# Side-chain substitutions in a minibinder against a TetR family regulator

The starting design was a 64-residue, three-helix minibinder modelled against a TetR family transcriptional regulator.

Target: MSNLISLKLKPETHQRFQDIHRKLNAGERTDQAKPLGENLADITCEIIDQVFGTISKISTSQDQESDKVIQQILDTTRKYMPWSVSFFGNERLTPMVNYLQNMTYEKDGHYFIAYSVDKNLISELMENVDQIKAGNGQYVSPALKIFTQVVDQGVTSLIREPKKMLKFNMVVDKTLNGVISLTTQLGYKRFDKLGSMYDAKTISQFFDHFLVFLENQAKTNV

Starting design: SESFDDPEEIFAELLDLDDDEIEELIDRVIPVAIKFISSDSSDSDGEVAFLIFARELVVAVIRS

Co-folded model of the target and the binder:
Amino acid sequence: MSNLISLKLKPETHQRFQDIHRKLNAGERTDQAKPLGENLADITCEIIDQVFGTISKISTSQDQESDKVIQQILDTTRKYMPWSVSFFGNERLTPMVNYLQNMTYEKDGHYFIAYSVDKNLISELMENVDQIKAGNGQYVSPALKIFTQVVDQGVTSLIREPKKMLKFNMVVDKTLNGVISLTTQLGYKRFDKLGSMYDAKTISQFFDHFLVFLENQAKTNV
Amino acid sequence: SESFDDPEEIFAELLDLDDDEIEELIDRVIPVAIKFISSDSSDSDGEVAFLIFARELVVAVIRS
């Protein structure tokens, strides 16, 4: 059973990241911060869109709040991430880029960024989803709580760890940790609300979409 | 700890706050954190920019 959540990258996004990674490790003197900032914004938006963009389609019609939240996050990332990254020198950026490079791979002409999840969480999620599909709606709330933990492990691997590699001032680092925790908890409250907003069939469709990301790794076979 | 407040502990209390209270608190915390940054390099400007980015993400979530 796969425990790797693999998210697709556009070929040009992946290639640009590979080029930046190569240049930084070859000692390129030309400042890479600006192209990296744009590239990281692309990566971030592609991740968010894949994971949460389909939720907005499932959550159609009268309740379009999910679309607005996702779009605001994308717009804010596009506006501020390139600017924020652009100030750092190549040496400071390199450990973070190397960390992220280790999380990317290519298979069968497709490009991915991926993170590992605790195998027990994946097993529990799949068991609860099977119960929901069997008509046992009491498993919706537990499934959403497990999903929250799976997402939080992604936040650790793709946000908290790269942030550590940038070596922020200690006060700044703790402040950013607090903001990350606040922002994720606000999002996680919305996951809890999905169970009260939608029927069990809709929730199981959302989980089927999410579990496809485990199948991306299964297709890799090596 | 005795040399400065722990921002993580401050944010742990935010889970009981409404959106206006969250925005007020983050607008107090972010400027304080900025004061701990020496403003004499491009890297320092990057740390300020990331704090501003973080503030804008919180606002995007609570105001949408």

The binder's third helix supplied most of the interface. Its Phe50, Leu51, Phe53 and Val61 lay against a largely hydrophobic surface, while Asp43 and Glu47 formed salt bridges with target Arg92. The first two helices leaned on the target stretch from Val171 to Leu186.

All structures and binding outcomes here were computed, not measured.

## E8I, I37E and F50L

Our calculations indicated that E8I, I37E and F50L together disfavored complex formation relative to the start. The smaller Leu50 lost phenylalanine's contact with target Val85, perhaps leaving a hydrophobic pocket underfilled. Ile8 moved from target Asn177 toward Val179 and Leu182, and Glu37 added a hydrogen bond to target Asn169. The start remained the running best.

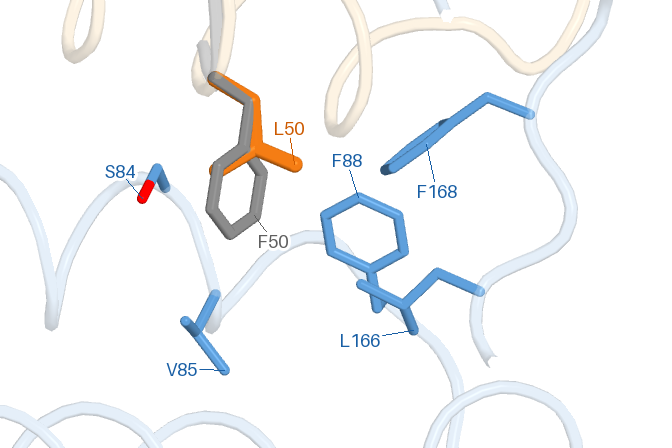
F50L near target Ser84, Val85, Phe88 and Phe168, with the old side chain gray, the new one orange and target residues blue. In every panel, a dashed line is a polar contact in that particular model; a bond that most other predictions lack is treated as absent in the text.

## F11L, L15V and V61F

Once F11L, L15V and V61F were in the sequence, predicted affinity was higher. Phe61 kept valine's contacts with target Ile73 and Leu186 and reached Thr183 and Gly187, plausibly filling spare room. Leu11 traded target Val179 and Leu182 for Thr175. Val15 gained target Leu186 and a backbone hydrogen bond to Lys189, which also formed a salt bridge with binder Asp16. No substitution could be credited alone, and all three entered the running best.

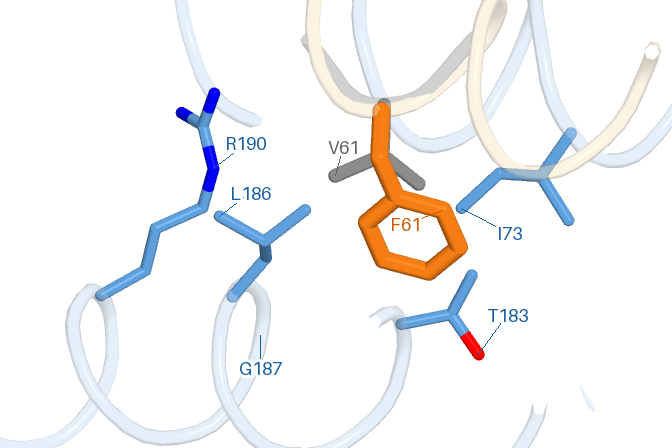
V61F among target Ile73, Thr183, Leu186 and Gly187.

## P7E, E56F and F61L

The P7E, E56F and F61L variant was predicted to bind worse than the running best. Glu7 lost proline's contacts with target Lys174 and Thr175, suggesting a loosened first helix. Leu61 gave up target Leu186 and Gly187, while Phe56 merely inherited glutamate's contact with target Tyr80.

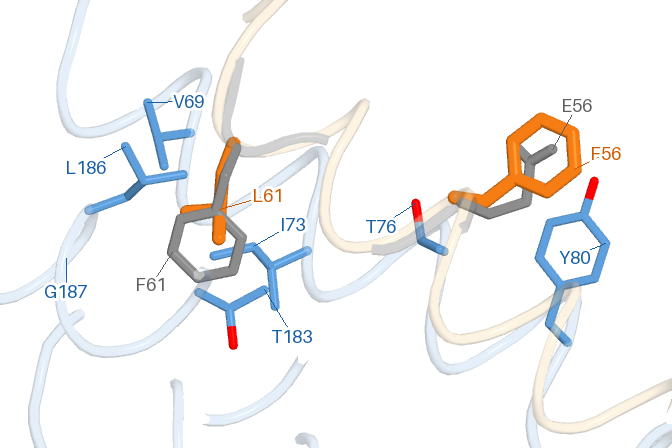
F61L and E56F near target Ile73, Tyr80, Thr183 and Leu186.

## D45N and V58L

As far as predicted binding went, D45N with V58L was detrimental. Asn45 touched target Phe87 just as aspartate had. Leu58 added target Thr183 to Val179 and Leu182, but binder Glu8 and Val15 lost contacts, so the longer side chain may have nudged the first helix aside.

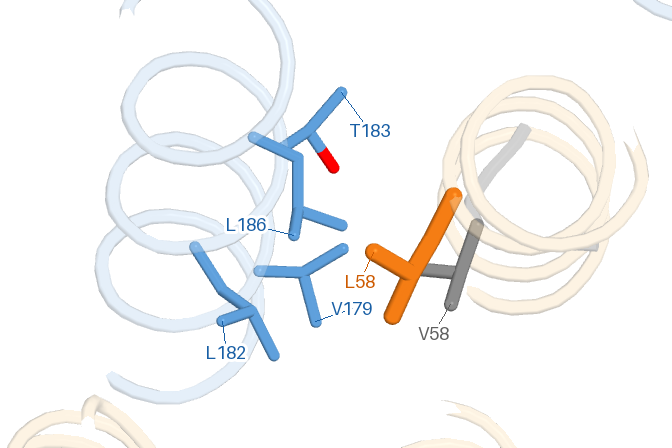
V58L beside target Val179, Leu182 and Thr183.

## F50M, L57I and V58L

The combination of F50M, L57I and V58L was worth a look because it impaired modelled binding with its local contacts intact. Met50 retained phenylalanine's partners, Ile57 stayed against target Thr76, and Leu58 again reached target Thr183. The first helix lost contacts once more, and the salt bridge from binder Asp16 to target Lys189 disappeared.

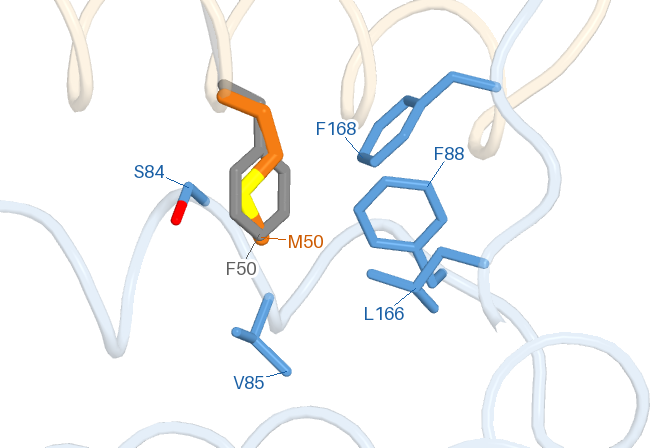
F50M among target Ser84, Val85, Phe88 and Phe168.

## F4H and V29L

F4H with V29L gave a worse predicted binder. The more polar His4 abandoned phenylalanine's hydrophobic contact with target Val171, and Leu29 lost valine's faint touch on target Thr175. Neither found a steady new partner.

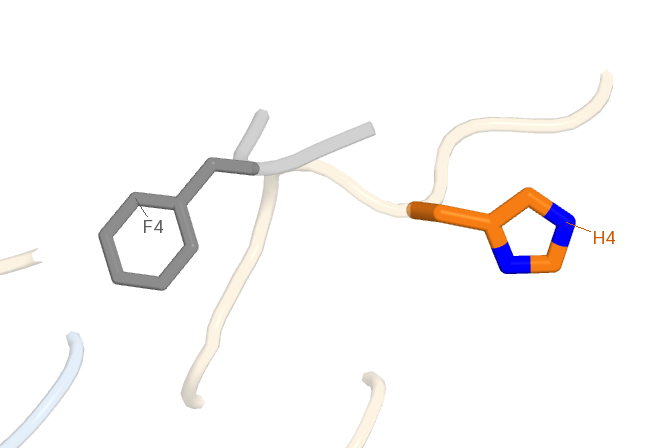
F4H, with the old binder overlaid on the new pose and no target residue near enough to draw.

## E8A and I52V

Our calculations indicated that E8A with I52V disfavored complex formation. Glu8 had lain along target Lys174, Asn177 and Gly178, whereas the short alanine made no lasting contact. Val52 still met target Tyr80 and Trp83, making position 8 the likelier cause.

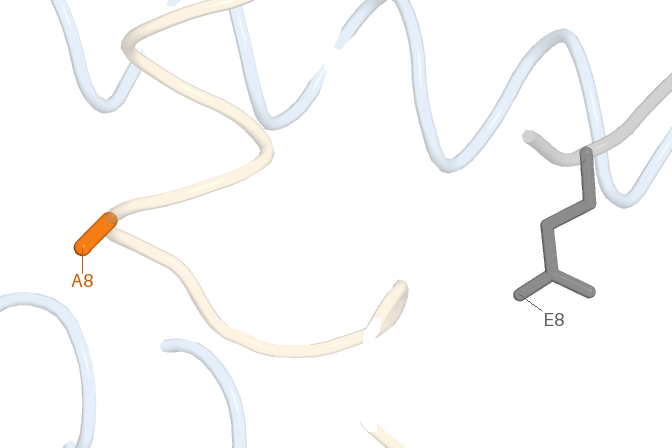
E8A, with the old binder overlaid on the new pose and no target residue near enough to draw.

## F4P, D45E and A54T

With F4P, D45E and A54T in place, predicted affinity was lower. Pro4 let go of target Val171, while Glu45 stayed against target Phe87. Thr54 added target Leu176 to alanine's contact with Val179, but placed a hydroxyl between hydrophobic side chains, which may have been costly.

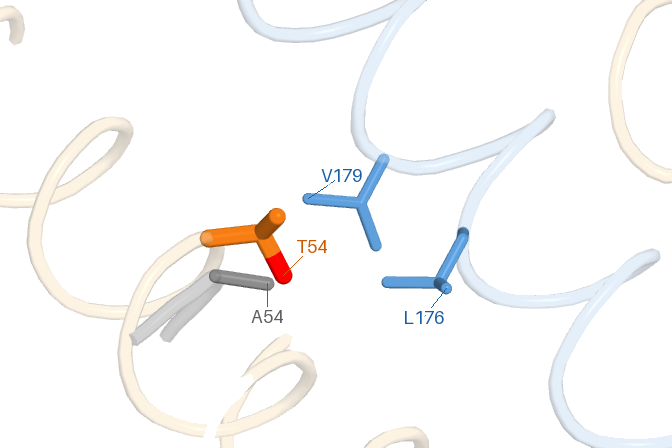
A54T beside target Leu176 and Val179.

## A54L and F61L

The A54L and F61L variant probably bound worse, according to the predictions. Leu54 reached beyond target Val179 to Leu176 and Ile180, and Leu61 lost target Gly187. Binder Glu8 and Leu11 slipped off target Lys174 and Thr175, so extra bulk at position 54 may have shifted the fit.

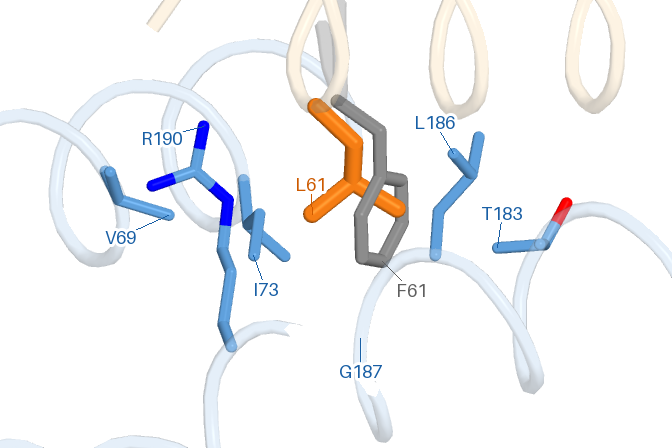
F61L near target Ile73, Thr183, Leu186 and Arg190.

## F36Y and L51M

For predicted binding, F36Y with L51M was detrimental. Tyr36 still touched target Val171, and Met51 kept target Val172, Thr175 and Leu176. Binder Glu8 lost its backbone hydrogen bond and Val58 lost target Val179, but the contacts offered no clear explanation.

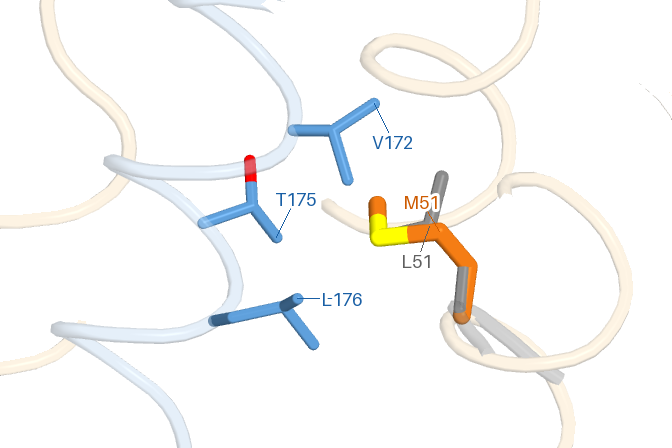
L51M against target Val172, Thr175 and Leu176.

## S42R, D43E and E47Q

The set S42R, D43E and E47Q was notable for leaving modelled binding about the same. Glu43 and the neutral Gln47 both lost the salt bridges to target Arg92. Where serine had only grazed target Phe87, Arg42 formed a salt bridge with target Asp31 and hydrogen bonds to the Ser86 and Phe87 backbone. Gains and losses may have cancelled, and the running best stood.

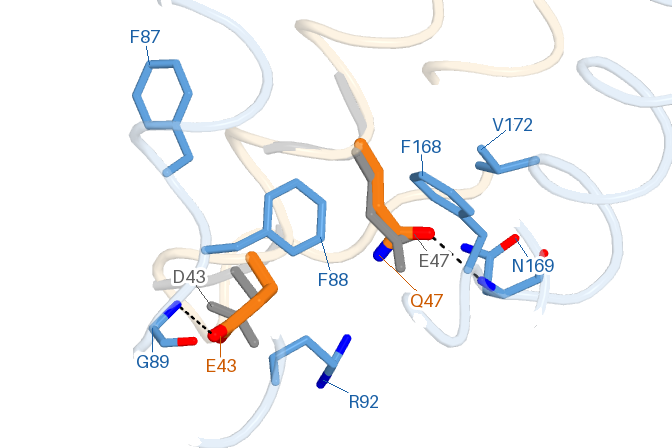
E47Q and D43E near target Phe88, Gly89, Arg92 and Asn169.

## E13G and D45N

E13G with D45N gave a better predicted binder and became the running best. The contacts did not explain why: position 13 had no steady target partner before or after, and Asn45 kept target Phe87. Both substitutions removed negative charge from a very acidic binder, which may have helped. Since D45N had also appeared in the poorer design with V58L, suspicion there shifted toward Leu58.

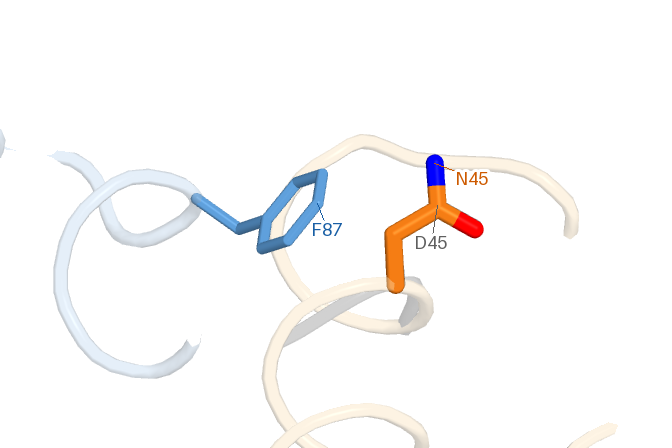
D45N beside target Phe87.

## A12T, A33V and V58L

Our calculations indicated that A12T, A33V and V58L disfavored complex formation relative to the new running best. Thr12 settled against target Gly178 and Val33 added target Val171, but binder Phe4, Glu8 and Leu14 lost contacts, possibly through crowding. Leu58 gained nothing, since valine already reached target Thr183 in this background.

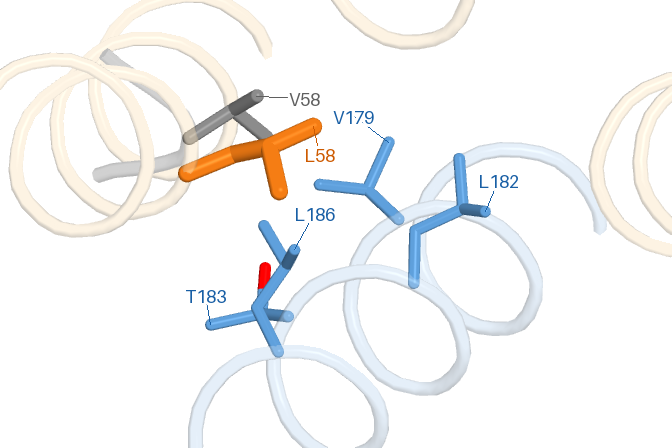
V58L near target Val179, Leu182, Thr183 and Leu186.

## L57I and V58L

Once L57I and V58L were introduced, predicted affinity fell. Both residues kept their partners, but further along the helix binder Ala60 lost target Ile73 and Phe61 lost target Leu186. Altered side-chain shape may have unseated this end of the helix, and the result suggested that the earlier loss with this pair had not required F50M.

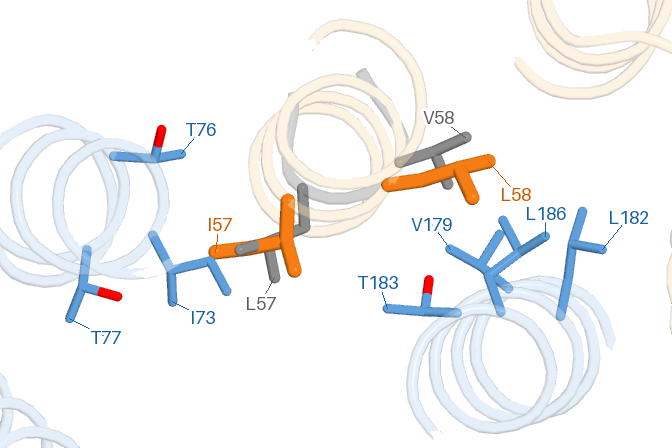
V58L and L57I near target Thr76, Val179, Leu182 and Thr183.

## F36N and F61L

The F36N and F61L variant was expected to bind about equally well and was not carried forward. Asn36 still touched target Val171, and Leu61 kept target Ile73 and Thr183 while losing Leu186 and Gly187. Leucine thus seemed tolerable here, so the earlier F61L losses may have owed more to the accompanying substitutions.

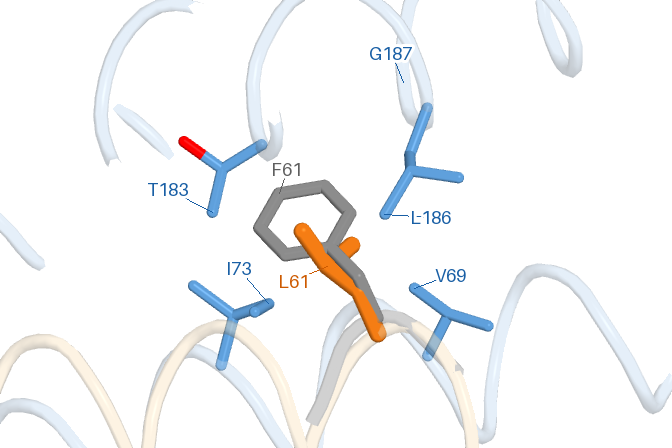
F61L among target Ile73, Thr183, Leu186 and Gly187.

## A33V, A54G and V58L

As far as predicted binding went, A33V, A54G and V58L were strongly detrimental. Without alanine's methyl group, Gly54 scarcely reached target Val179, and Leu58 lost that residue too. Glycine also tends to destabilize helices, which may have compounded the damage. Val33 again touched target Val171, while binder Phe4 and Phe36 lost it.

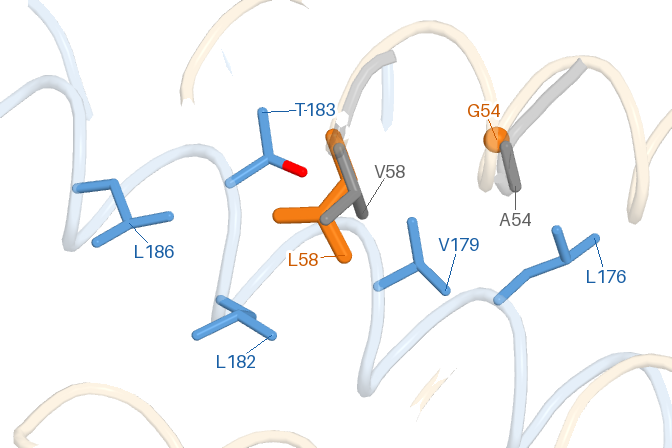
V58L and A54G near target Leu176, Val179, Leu182 and Thr183.

## E8H and F61H

E8H with F61H merited a look because it impaired modelled binding despite new hydrogen bonds. His8 bonded to target Ser181 but lost Lys174, and His61 bonded to target Arg190 but lost Gly187. A polar ring may have suited target Ile73 and Leu186 less well than phenylalanine did.

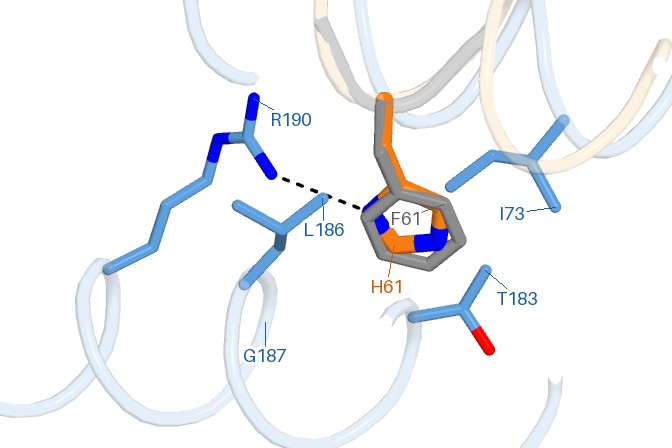
F61H among target Ile73, Thr183, Leu186 and Arg190.

## V15F and I22V

V15F with I22V gave a worse predicted binder. Phe15 only brushed target Gln185 and Lys189, losing valine's Leu186 contact and backbone hydrogen bond, and the salt bridge from binder Asp16 vanished. The ring was perhaps too bulky for this spot. Val22 sat more firmly on target Leu182 than isoleucine had.

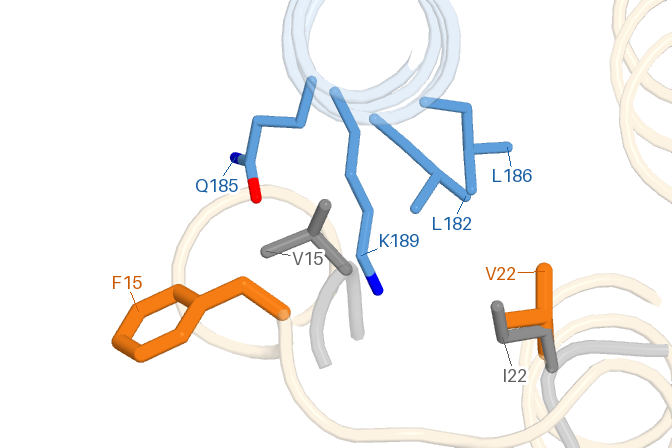
V15F and I22V near target Leu182, Gln185, Leu186 and Lys189.

## The final design and what the target wants

The best design carried F11L, E13G, L15V, D45N and V61F. It had a confidently modelled interface and was predicted to bind far better than the start.

Final design: SESFDDPEEILAGLVDLDDDEIEELIDRVIPVAIKFISSDSSDSNGEVAFLIFARELVVAFIRS

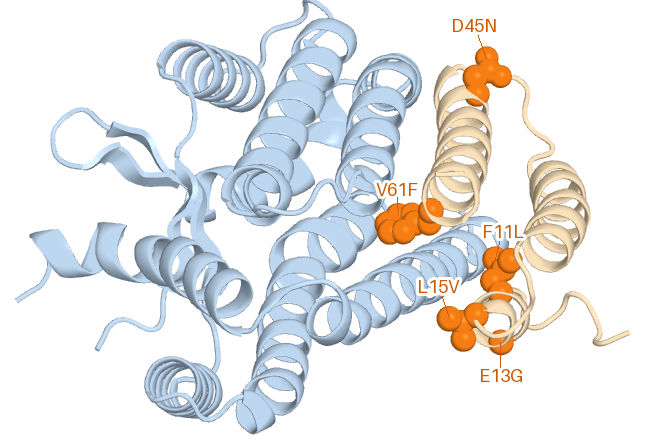
The whole final complex, with the target pale blue, the binder pale orange and side chains that differ from the start as orange spheres.

The predictions favored a closely fitted hydrophobic third helix, although substitutions always came in groups, so single-position preferences remain inferences. Binder Phe50 sat against target Val85, Phe88 and Phe168, Leu51 against Leu176, and the untested Phe53 against Tyr80 and Met81. Near target Val179, the predictions favored compact Ala54 and Val58: every design that replaced either fared worse. Position 61 suited a large nonpolar residue against target Ile73 and Thr183, with phenylalanine retained and leucine apparently tolerable.

Around that core, the predictions favored Phe4 on target Val171, Pro7 and Glu8 along target Lys174, Leu11 on target Thr175, and a modest side chain at position 15 beside the Asp16 salt bridge to target Lys189. The polar edge near target Arg92 appeared more adaptable. The changes to avoid were glycine or added bulk at 54, leucine at 58, histidine at 61, a ring at 15, and any that bought a local contact by unseating the first helix.